Designing a nanobody against a DUF4258 protein

The target is a bacterial DUF4258 domain-containing protein, possibly just one domain of it: MRHKWLPATLAGIRELAAQRKVRFTPKALQALAALDLGLDQEDACGVLLDLAPGDLVKRRVSRKTGEWMYVFEPTVAGTVIYVKMVLRDDCVVISFHDEGGEGDESD

Its site combines an acidic helical surface with neighboring loops that offer backbone groups and nonpolar side chains.

The starting binder is a 116-residue nanobody: EVQLVESGGGQVETGGSLRLSCQASGSISSLTQLAWFRQRPGKEREFVATIFKSLGMTTYGSSVKGRFTISRDNAKSTVYLQMNSLKPEDTAVYYCYAQRGKKISWGQGTQVTVSS

Backbone model:
């Protein structure tokens, strides 16, 4: 891991997930349901709690809002999941889909 | 890597119960996920149940939810699958799965046969 910001960011994500301060956009909820892994929103908090530095793909500034967007690709039950989020007073999950979902990668 | 050995498979009548065990070669407390998969005759391997490291949260495949329960015992380095209300369509080879970060380990499988 080469990103000095990452430990604090992961700690923030874990703190929000532990407090259940996580919400999903409608698109992300639809994608979560389509995974066929039996995950609901509460289960997805468990995925966020277990994110590791090696799951990081990137962070970037949203052209629309100026906020940092964080992208991770954890493996969940053998499936690589693309997870994109912004951190506010809660964790807003914008994407939660397998590699077949491409819309959010383009920004 | 982690070695996994399943046991507890066998033949049981419809409506019966079985408890599968999976012994790991080392501590399971650091594994990010422990899971069970199965392969039914003529089908691809499919997800059955997962238990996550954090909070011990569990998820289940839709065909087994409410009937199967995954659990773990860190002191014994063992993960379990309690299978209740078994049906003939649960007949399969059941595989233990362990994950540490990106590294995945599979067990050899144990046969479960549910007779009508």
């Amino acid at each position: 891991m080469r990103h000095k910001w990452l430990p604090a960011t992961l700690a923030g994500i874990r703190e929000l997930a532990a407090q259940r301060k996580v919400r999903f956009t409608p698109k992300a909820l639809q994608a979560l349901a389509a995974l066929d892994l039996g995950l609901d929103q509460e289960d997805a908090c468990g995925v966020l709690l277990d994110l590791a530095p090696g799951d990081l793909v990137k962070r970037r500034v949203s052209r629309k809002t100026g906020e940092w967007m964080y992208v991770f690709e954890p493996t969940v039950a053998g499936t690589v999941i693309y997870v994109k989020m912004v951190l506010r007073d809660d964790c807003v999950v914008i994407s939660f889909h397998d590699e077949g979902g491409e819309g959010d990668e383009s920004d | 890597e982690v070695q996994l050995v399943e046991s507890g498979g066998g033949q049981v009548e419809t409506g019966g119960s079985l408890r599968l065990s999976c012994q790991a070669s080392g501590s399971i407390s650091s594994l990010t996920q422990l899971a069970w998969f199965r392969q039914r005759p003529g089908k691809e391997r499919e997800f059955v149940a997962t238990i996550f490291k954090s909070l011990g949260m569990t998820t289940y495949g839709s065909s087994v939810k409410g009937r199967f329960t995954i659990s773990r015992d860190n002191a014994k380095s063992t993960v379990y699958l309690q299978m209740n209300s078994l049906k003939p369509e649960d007949t399969a080879v059941y595989y233990c799965y362990a994950q540490r970060g990106k590294k995945i380990s599979w067990g050899q499988g144990t046969q479960v046969t549910v007779s009508s």

Numbering runs sequentially along each chain and follows no antibody scheme. Every structure and binding outcome here is a computed prediction, with nothing measured. Each trial is compared with the working design, the best so far.

1. How does binding shift, if at all, with Y97W? It is predicted to shift sharply downward. In CDR3, the binder's Y97 rests against target A77 and G78 and hydrogen-bonds to the G78 backbone. Tryptophan is bulkier and lacks the hydroxyl, which may explain why the variant cannot be placed reliably on the target. Tyrosine stays.

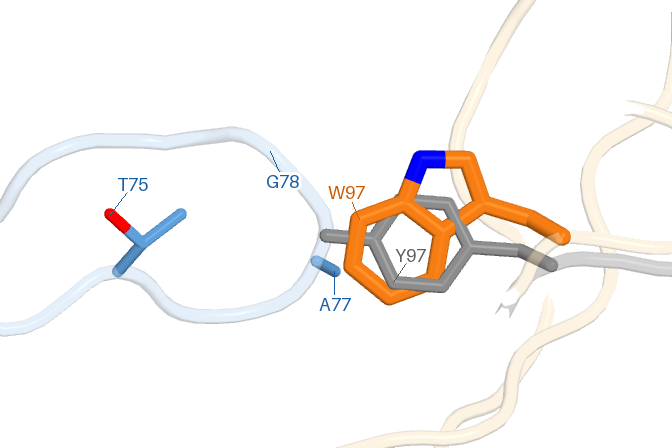
Y97W beside target T75, A77 and G78, with the old side chain gray, the new one orange and target residues blue. In every panel, a dashed line is a polar contact in that particular model; the text counts only contacts that most of the models share.

2. What would you expect T32N+M57F+G101Y+I104A to do to binding? Probably weaken it greatly. The binder's M57, in CDR2, lies against target E42 and D43, while its T32 (CDR1), G101 and I104 (both CDR3) make little or no steady contact. A rigid ring may fit poorly at position 57, but no dependable complex emerges and no single substitution can be blamed. None is kept.

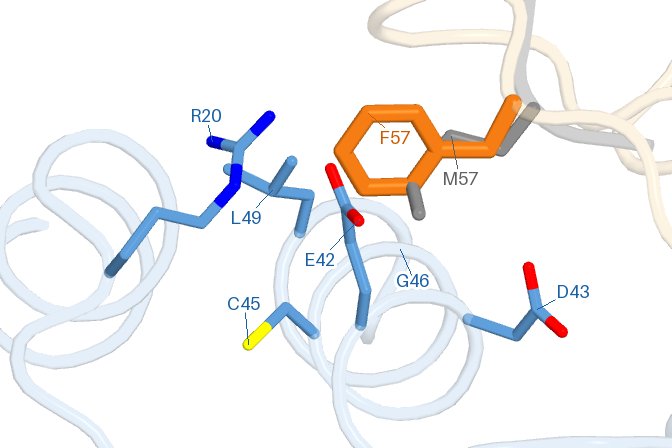
M57F near target E42, D43 and G46.

3. Is L55V worth synthesizing, judging by predicted affinity? Probably not; predicted binding looks unchanged. The binder's L55, in CDR2, touches target L49, whereas the shorter valine has no steady partner. Neighboring binder residues also lose contacts with target L39, E42 and L49, so this packing seems dispensable. The working design retains leucine.

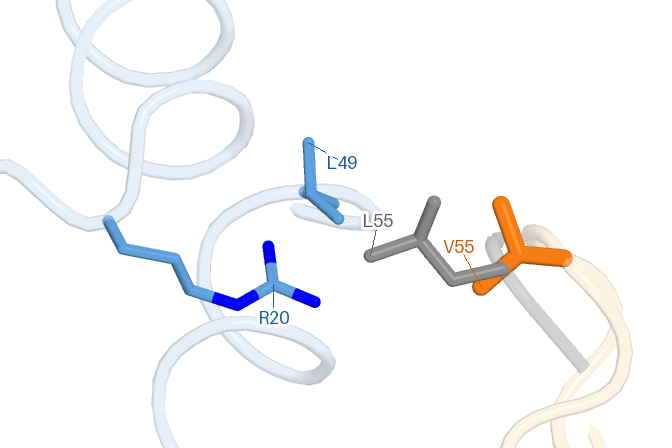
L55V near target R20 and L49.

4. In which direction does T59Y move affinity? Downward; it is predicted to drop steeply. The binder's T59, in CDR2, hydrogen-bonds to the backbone of target L37 and nestles against G38, L39 and D43. Tyrosine yields no trustworthy bound arrangement, perhaps because its ring crowds this space and carries the hydroxyl too far out. Threonine stays.

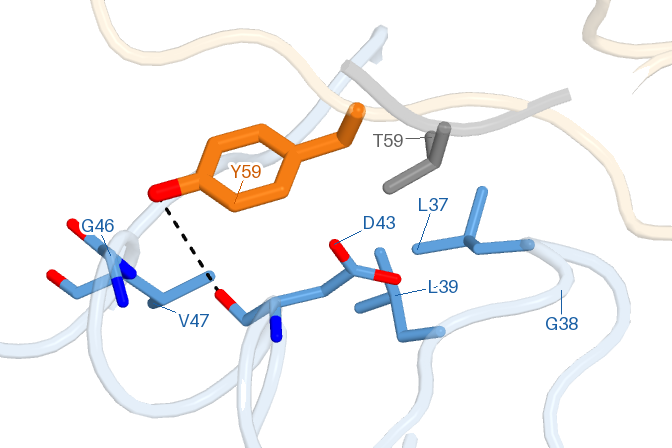
T59Y among target L37, G38, L39 and D43.

5. Can I order Q33V without worrying about losing binding? No, binding is expected to drop a great deal. The binder's Q33, in CDR1, hydrogen-bonds to the backbone of target T75 and A77 and leans on V76. Valine's side chain cannot form those bonds, a plausible reason that the variant finds no convincing position. It is discarded.

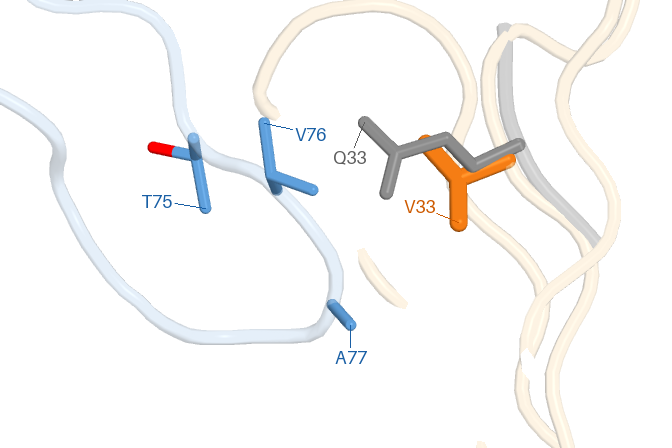
Q33V beside target T75, V76 and A77.

6. Is T50Y+Q99T a poorer binder than the working design? Yes, it is predicted to be far poorer. The binder's T50 (CDR2) grazes target A77, and its Q99 (CDR3) hydrogen-bonds to the backbone of target T75. Tyrosine could crowd the loop, or threonine could fall short of it, but the variant's placement is too uncertain to tell. Both are dropped.

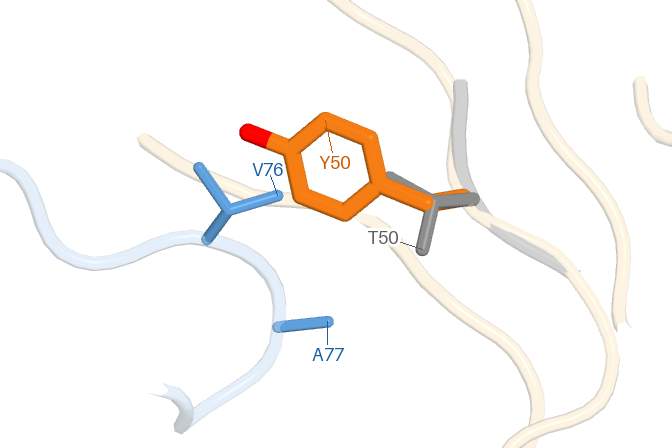
T50Y near target V76 and A77.

7. Does binding shift with I104S? The prediction shifts far downward. The binder's I104, in CDR3, only brushes target T75, and the serine variant has no reliable bound model, so contacts do not explain the loss. Isoleucine's nonpolar bulk may support the binder's own loop. It is retained.

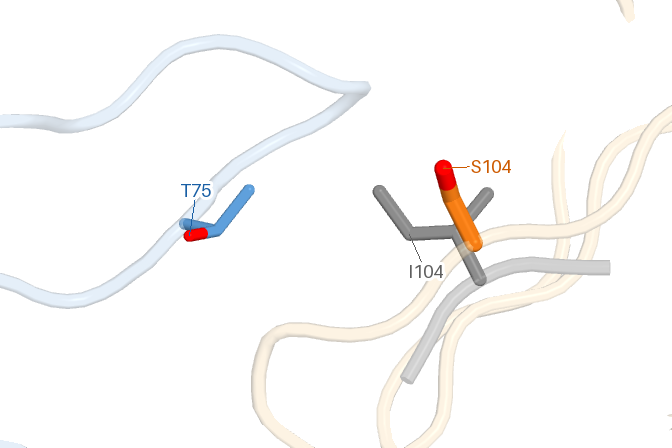
I104S near target T75.

8. What is M57R+K103V expected to do to the strength of binding? Probably strengthen it. Like methionine, the binder's R57 lies along target E42 and D43, but it adds salt bridges to D40 and D43. Binder position 103, in CDR3, has no steady contact before or after. Positive charge facing the acidic patch is therefore the likelier cause, though this trial does not separate the two. Both substitutions enter the working design.

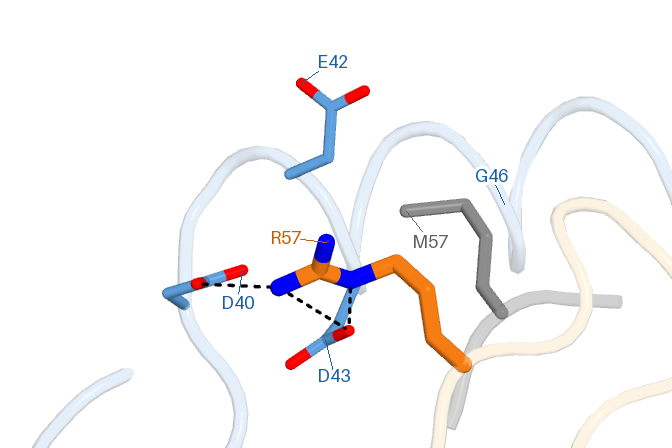
M57R beside target D40, E42 and D43.

9. Is K53V+S54D+R57Q+K102G worth making if my goal is a gain in predicted affinity? No, it is expected to bind far worse. Glutamine cannot keep the binder's R57 salt bridges, and aspartate puts a negative charge where its S54, in CDR2, hydrogen-bonds to target D50. The binder's K53 and K102 lightly touch acidic target residues too. No credible complex forms, possibly because the set as a whole makes the binder more negative against an acidic site. It is rejected.

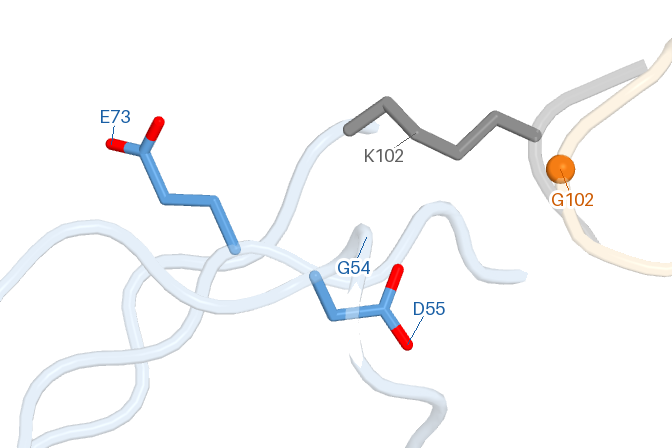
K102G near target G54, D55 and E73, with the variant laid onto the earlier design's pose.

10. Which way does S54N+R57K shift affinity? Downward; modelled affinity drops. The binder's N54 only skims the helix, losing serine's hydrogen bonds to target D50, and its L55 slips off target L49. Lysine keeps the salt bridges to target D40 and D43 but no longer lies against E42. Either substitution could be responsible, and neither is kept.

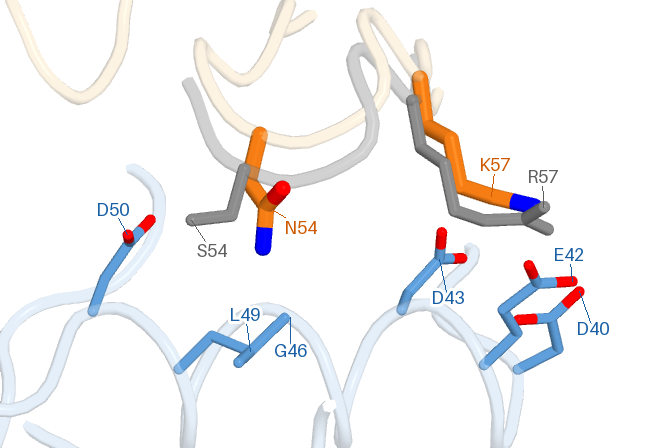
S54N+R57K along target D40, E42, D43, L49 and D50.

11. Can I order T50V+F52L+S54A+L55V without risking binding? Yes, binding is expected to improve greatly. All four sit in CDR2. The binder's V50 settles against target A77, and its L52 meets target D43 where phenylalanine met L39 and V76. Its A54 gives up hydrogen bonds to target D50 and sits against G46 and L49, while its V55 keeps only target G46. Compact nonpolar side chains may fit the helix better around that glycine, though none can be credited alone. All four are carried forward.

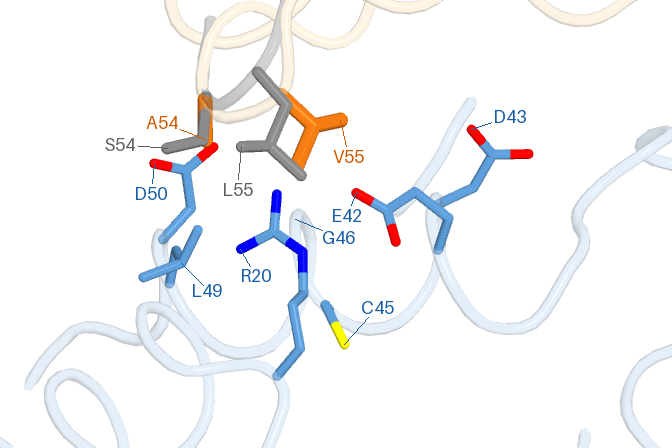
S54A+L55V near target R20, G46, L49 and D50.

12. Does R57M make a poorer binder than the working design? Yes, a much poorer one in the prediction. Methionine still lies against target E42 and D43, but the salt bridges to D40 and D43 vanish. New backbone hydrogen bonds elsewhere apparently do not compensate. This single reversal supports arginine's role in trial 8, and arginine stays.

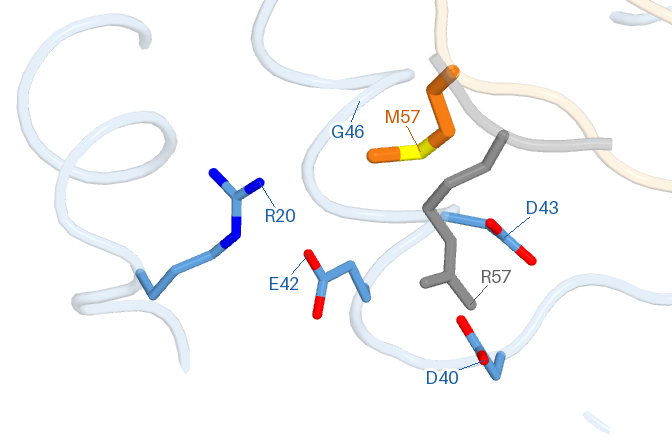
R57M beside target D40, E42, D43 and G46.

13. How does binding shift with R57K alone? It is computed to shift strongly downward. Lysine preserves the salt bridges to target D40 and D43 and even adds one to E42, so the contacts do not account for the result. Charge alone seems insufficient; arginine's flat guanidinium group may offer better hydrogen-bond geometry. The working design is unchanged.

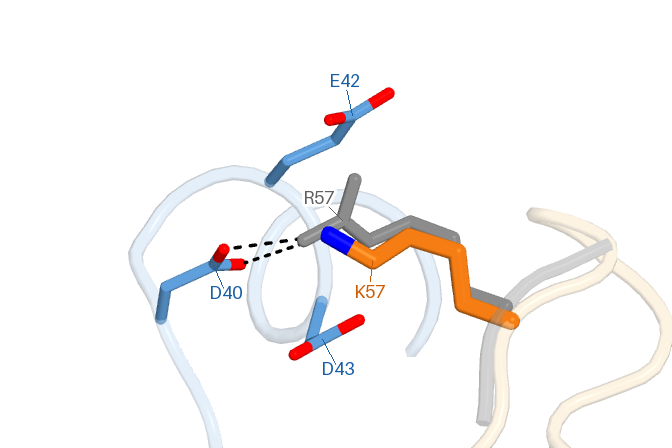
R57K beside target D40, E42 and D43.

14. What would you expect from T32V+R57Y+T59E+Y97E? Much weaker binding is predicted. The binder's T32 touches target D50, its R57 supplies salt bridges, and its T59 and Y97 hydrogen-bond to the target's loops. Removing arginine while bringing glutamates toward an acidic surface plausibly causes repulsion, but with no reliable structure the causes remain unresolved. The set is discarded.

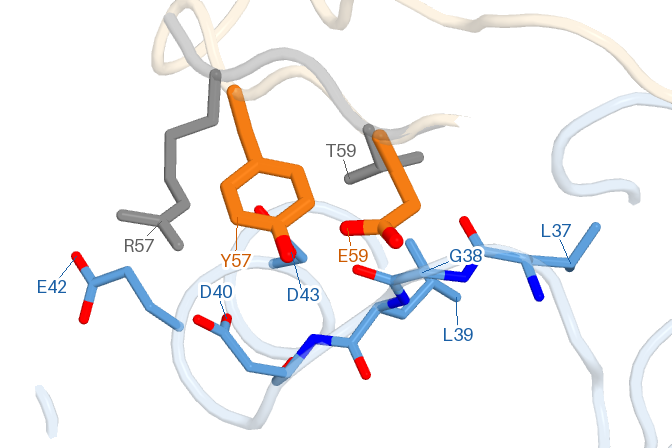
R57Y+T59E near target L37, D40, E42 and D43, with the variant laid onto the earlier design's pose.

15. Does its computed affinity make G56D worth synthesizing? Yes, likely worth it, as predicted binding improves. Neither glycine nor aspartate at this CDR2 position touches the target steadily, although the binder's T59 gains contact with target D43. Direct contacts offer no explanation; replacing a flexible glycine may steady the loop. G56D joins the working design.

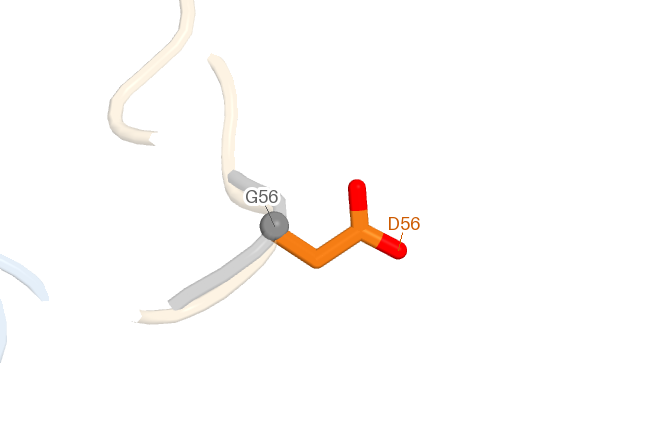
G56D, with no target residue close enough to be drawn.

16. In which direction does V50T+A54S+V55L+R57M shift affinity? Downward; it is predicted to fall a long way. These reversions restore hydrogen bonds from binder S54 to target D50 and contact between binder L55 and target L49. However, the R57 salt bridges disappear, and binder L52 leaves target D43. Since R57M alone is already very costly, the share of the others is unclear. None is adopted.

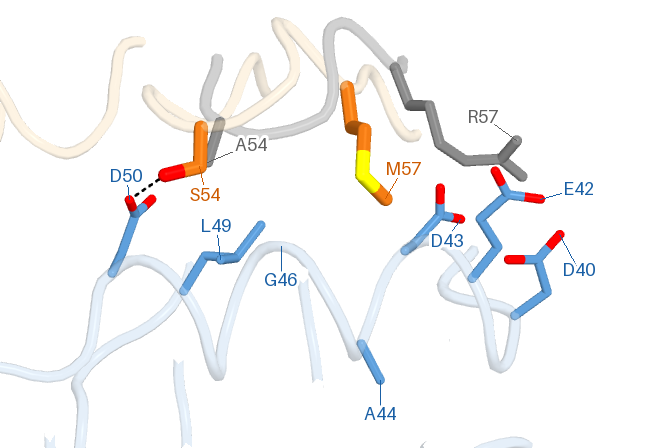
A54S+R57M along target D40, D43, G46, L49 and D50.

17. Can I order Q33W+L52H without fear of losing binding? No, modelled binding drops sharply. The binder's W33 lies against target V47, V76 and A77 but loses glutamine's hydrogen bonds to the loop backbone, and framework F37 and F47 lose contact with target A77. The binder's H52 trades target D43 for G46, V47 and a hydrogen bond to D50. Together with Q33V, this suggests that glutamine's bonds matter, though histidine may share the blame. Both are rejected.

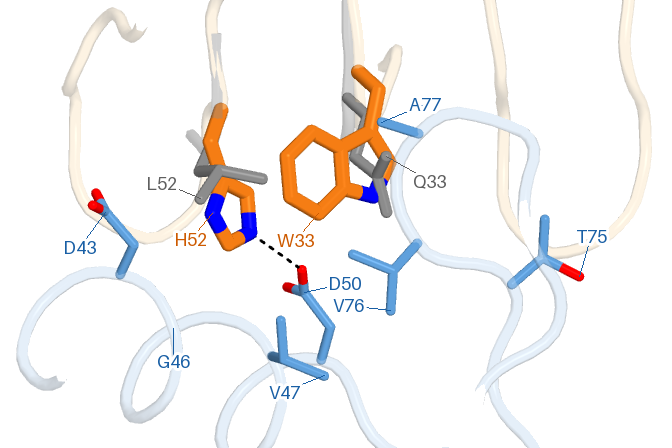
Q33W+L52H near target V47, D50, T75, V76 and A77.

The best design overall comes from trial 15 and is predicted to bind far better than the start. It carries T50V+F52L+S54A+L55V+G56D+M57R+K103V, giving this sequence: EVQLVESGGGQVETGGSLRLSCQASGSISSLTQLAWFRQRPGKEREFVAVILKAVDRTTYGSSVKGRFTISRDNAKSTVYLQMNSLKPEDTAVYYCYAQRGKVISWGQGTQVTVSS

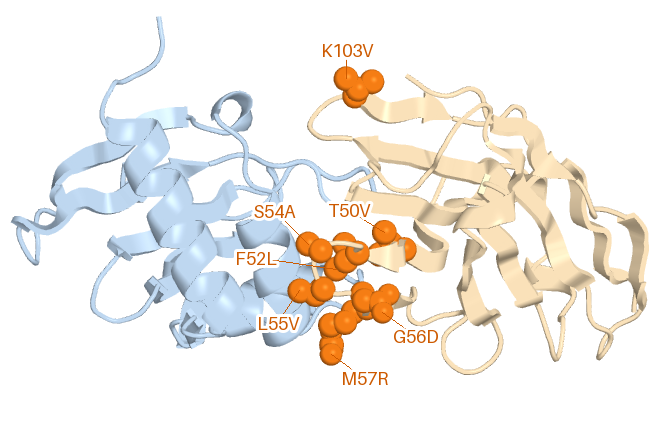
The whole final complex, with the target pale blue, the binder pale orange and side chains that differ from the start as orange spheres.

What does this target want from a binder? The predictions favor arginine at binder position 57, facing target D40, E42 and D43; neither methionine nor lysine replaces it. They also favor side chains that hydrogen-bond to the target's loop backbone: binder Q33 to target T75 and A77, binder T59 to target L37, and binder Y97 to target G78. The binder's Q99 and K102 also reach the backbone, and K102 pairs with target D55, though neither is tested alone.

In CDR2, the predictions favor compact nonpolar V50, L52, A54 and V55 as a group, with the last three along the target helix. Binder D56 and I104 are preferred despite little or no direct contact. The modelled results argue against larger aromatics at binder positions 59 and 97, nonpolar replacements for Q33, and combinations that remove positive charge while pointing acidic side chains at this already acidic site.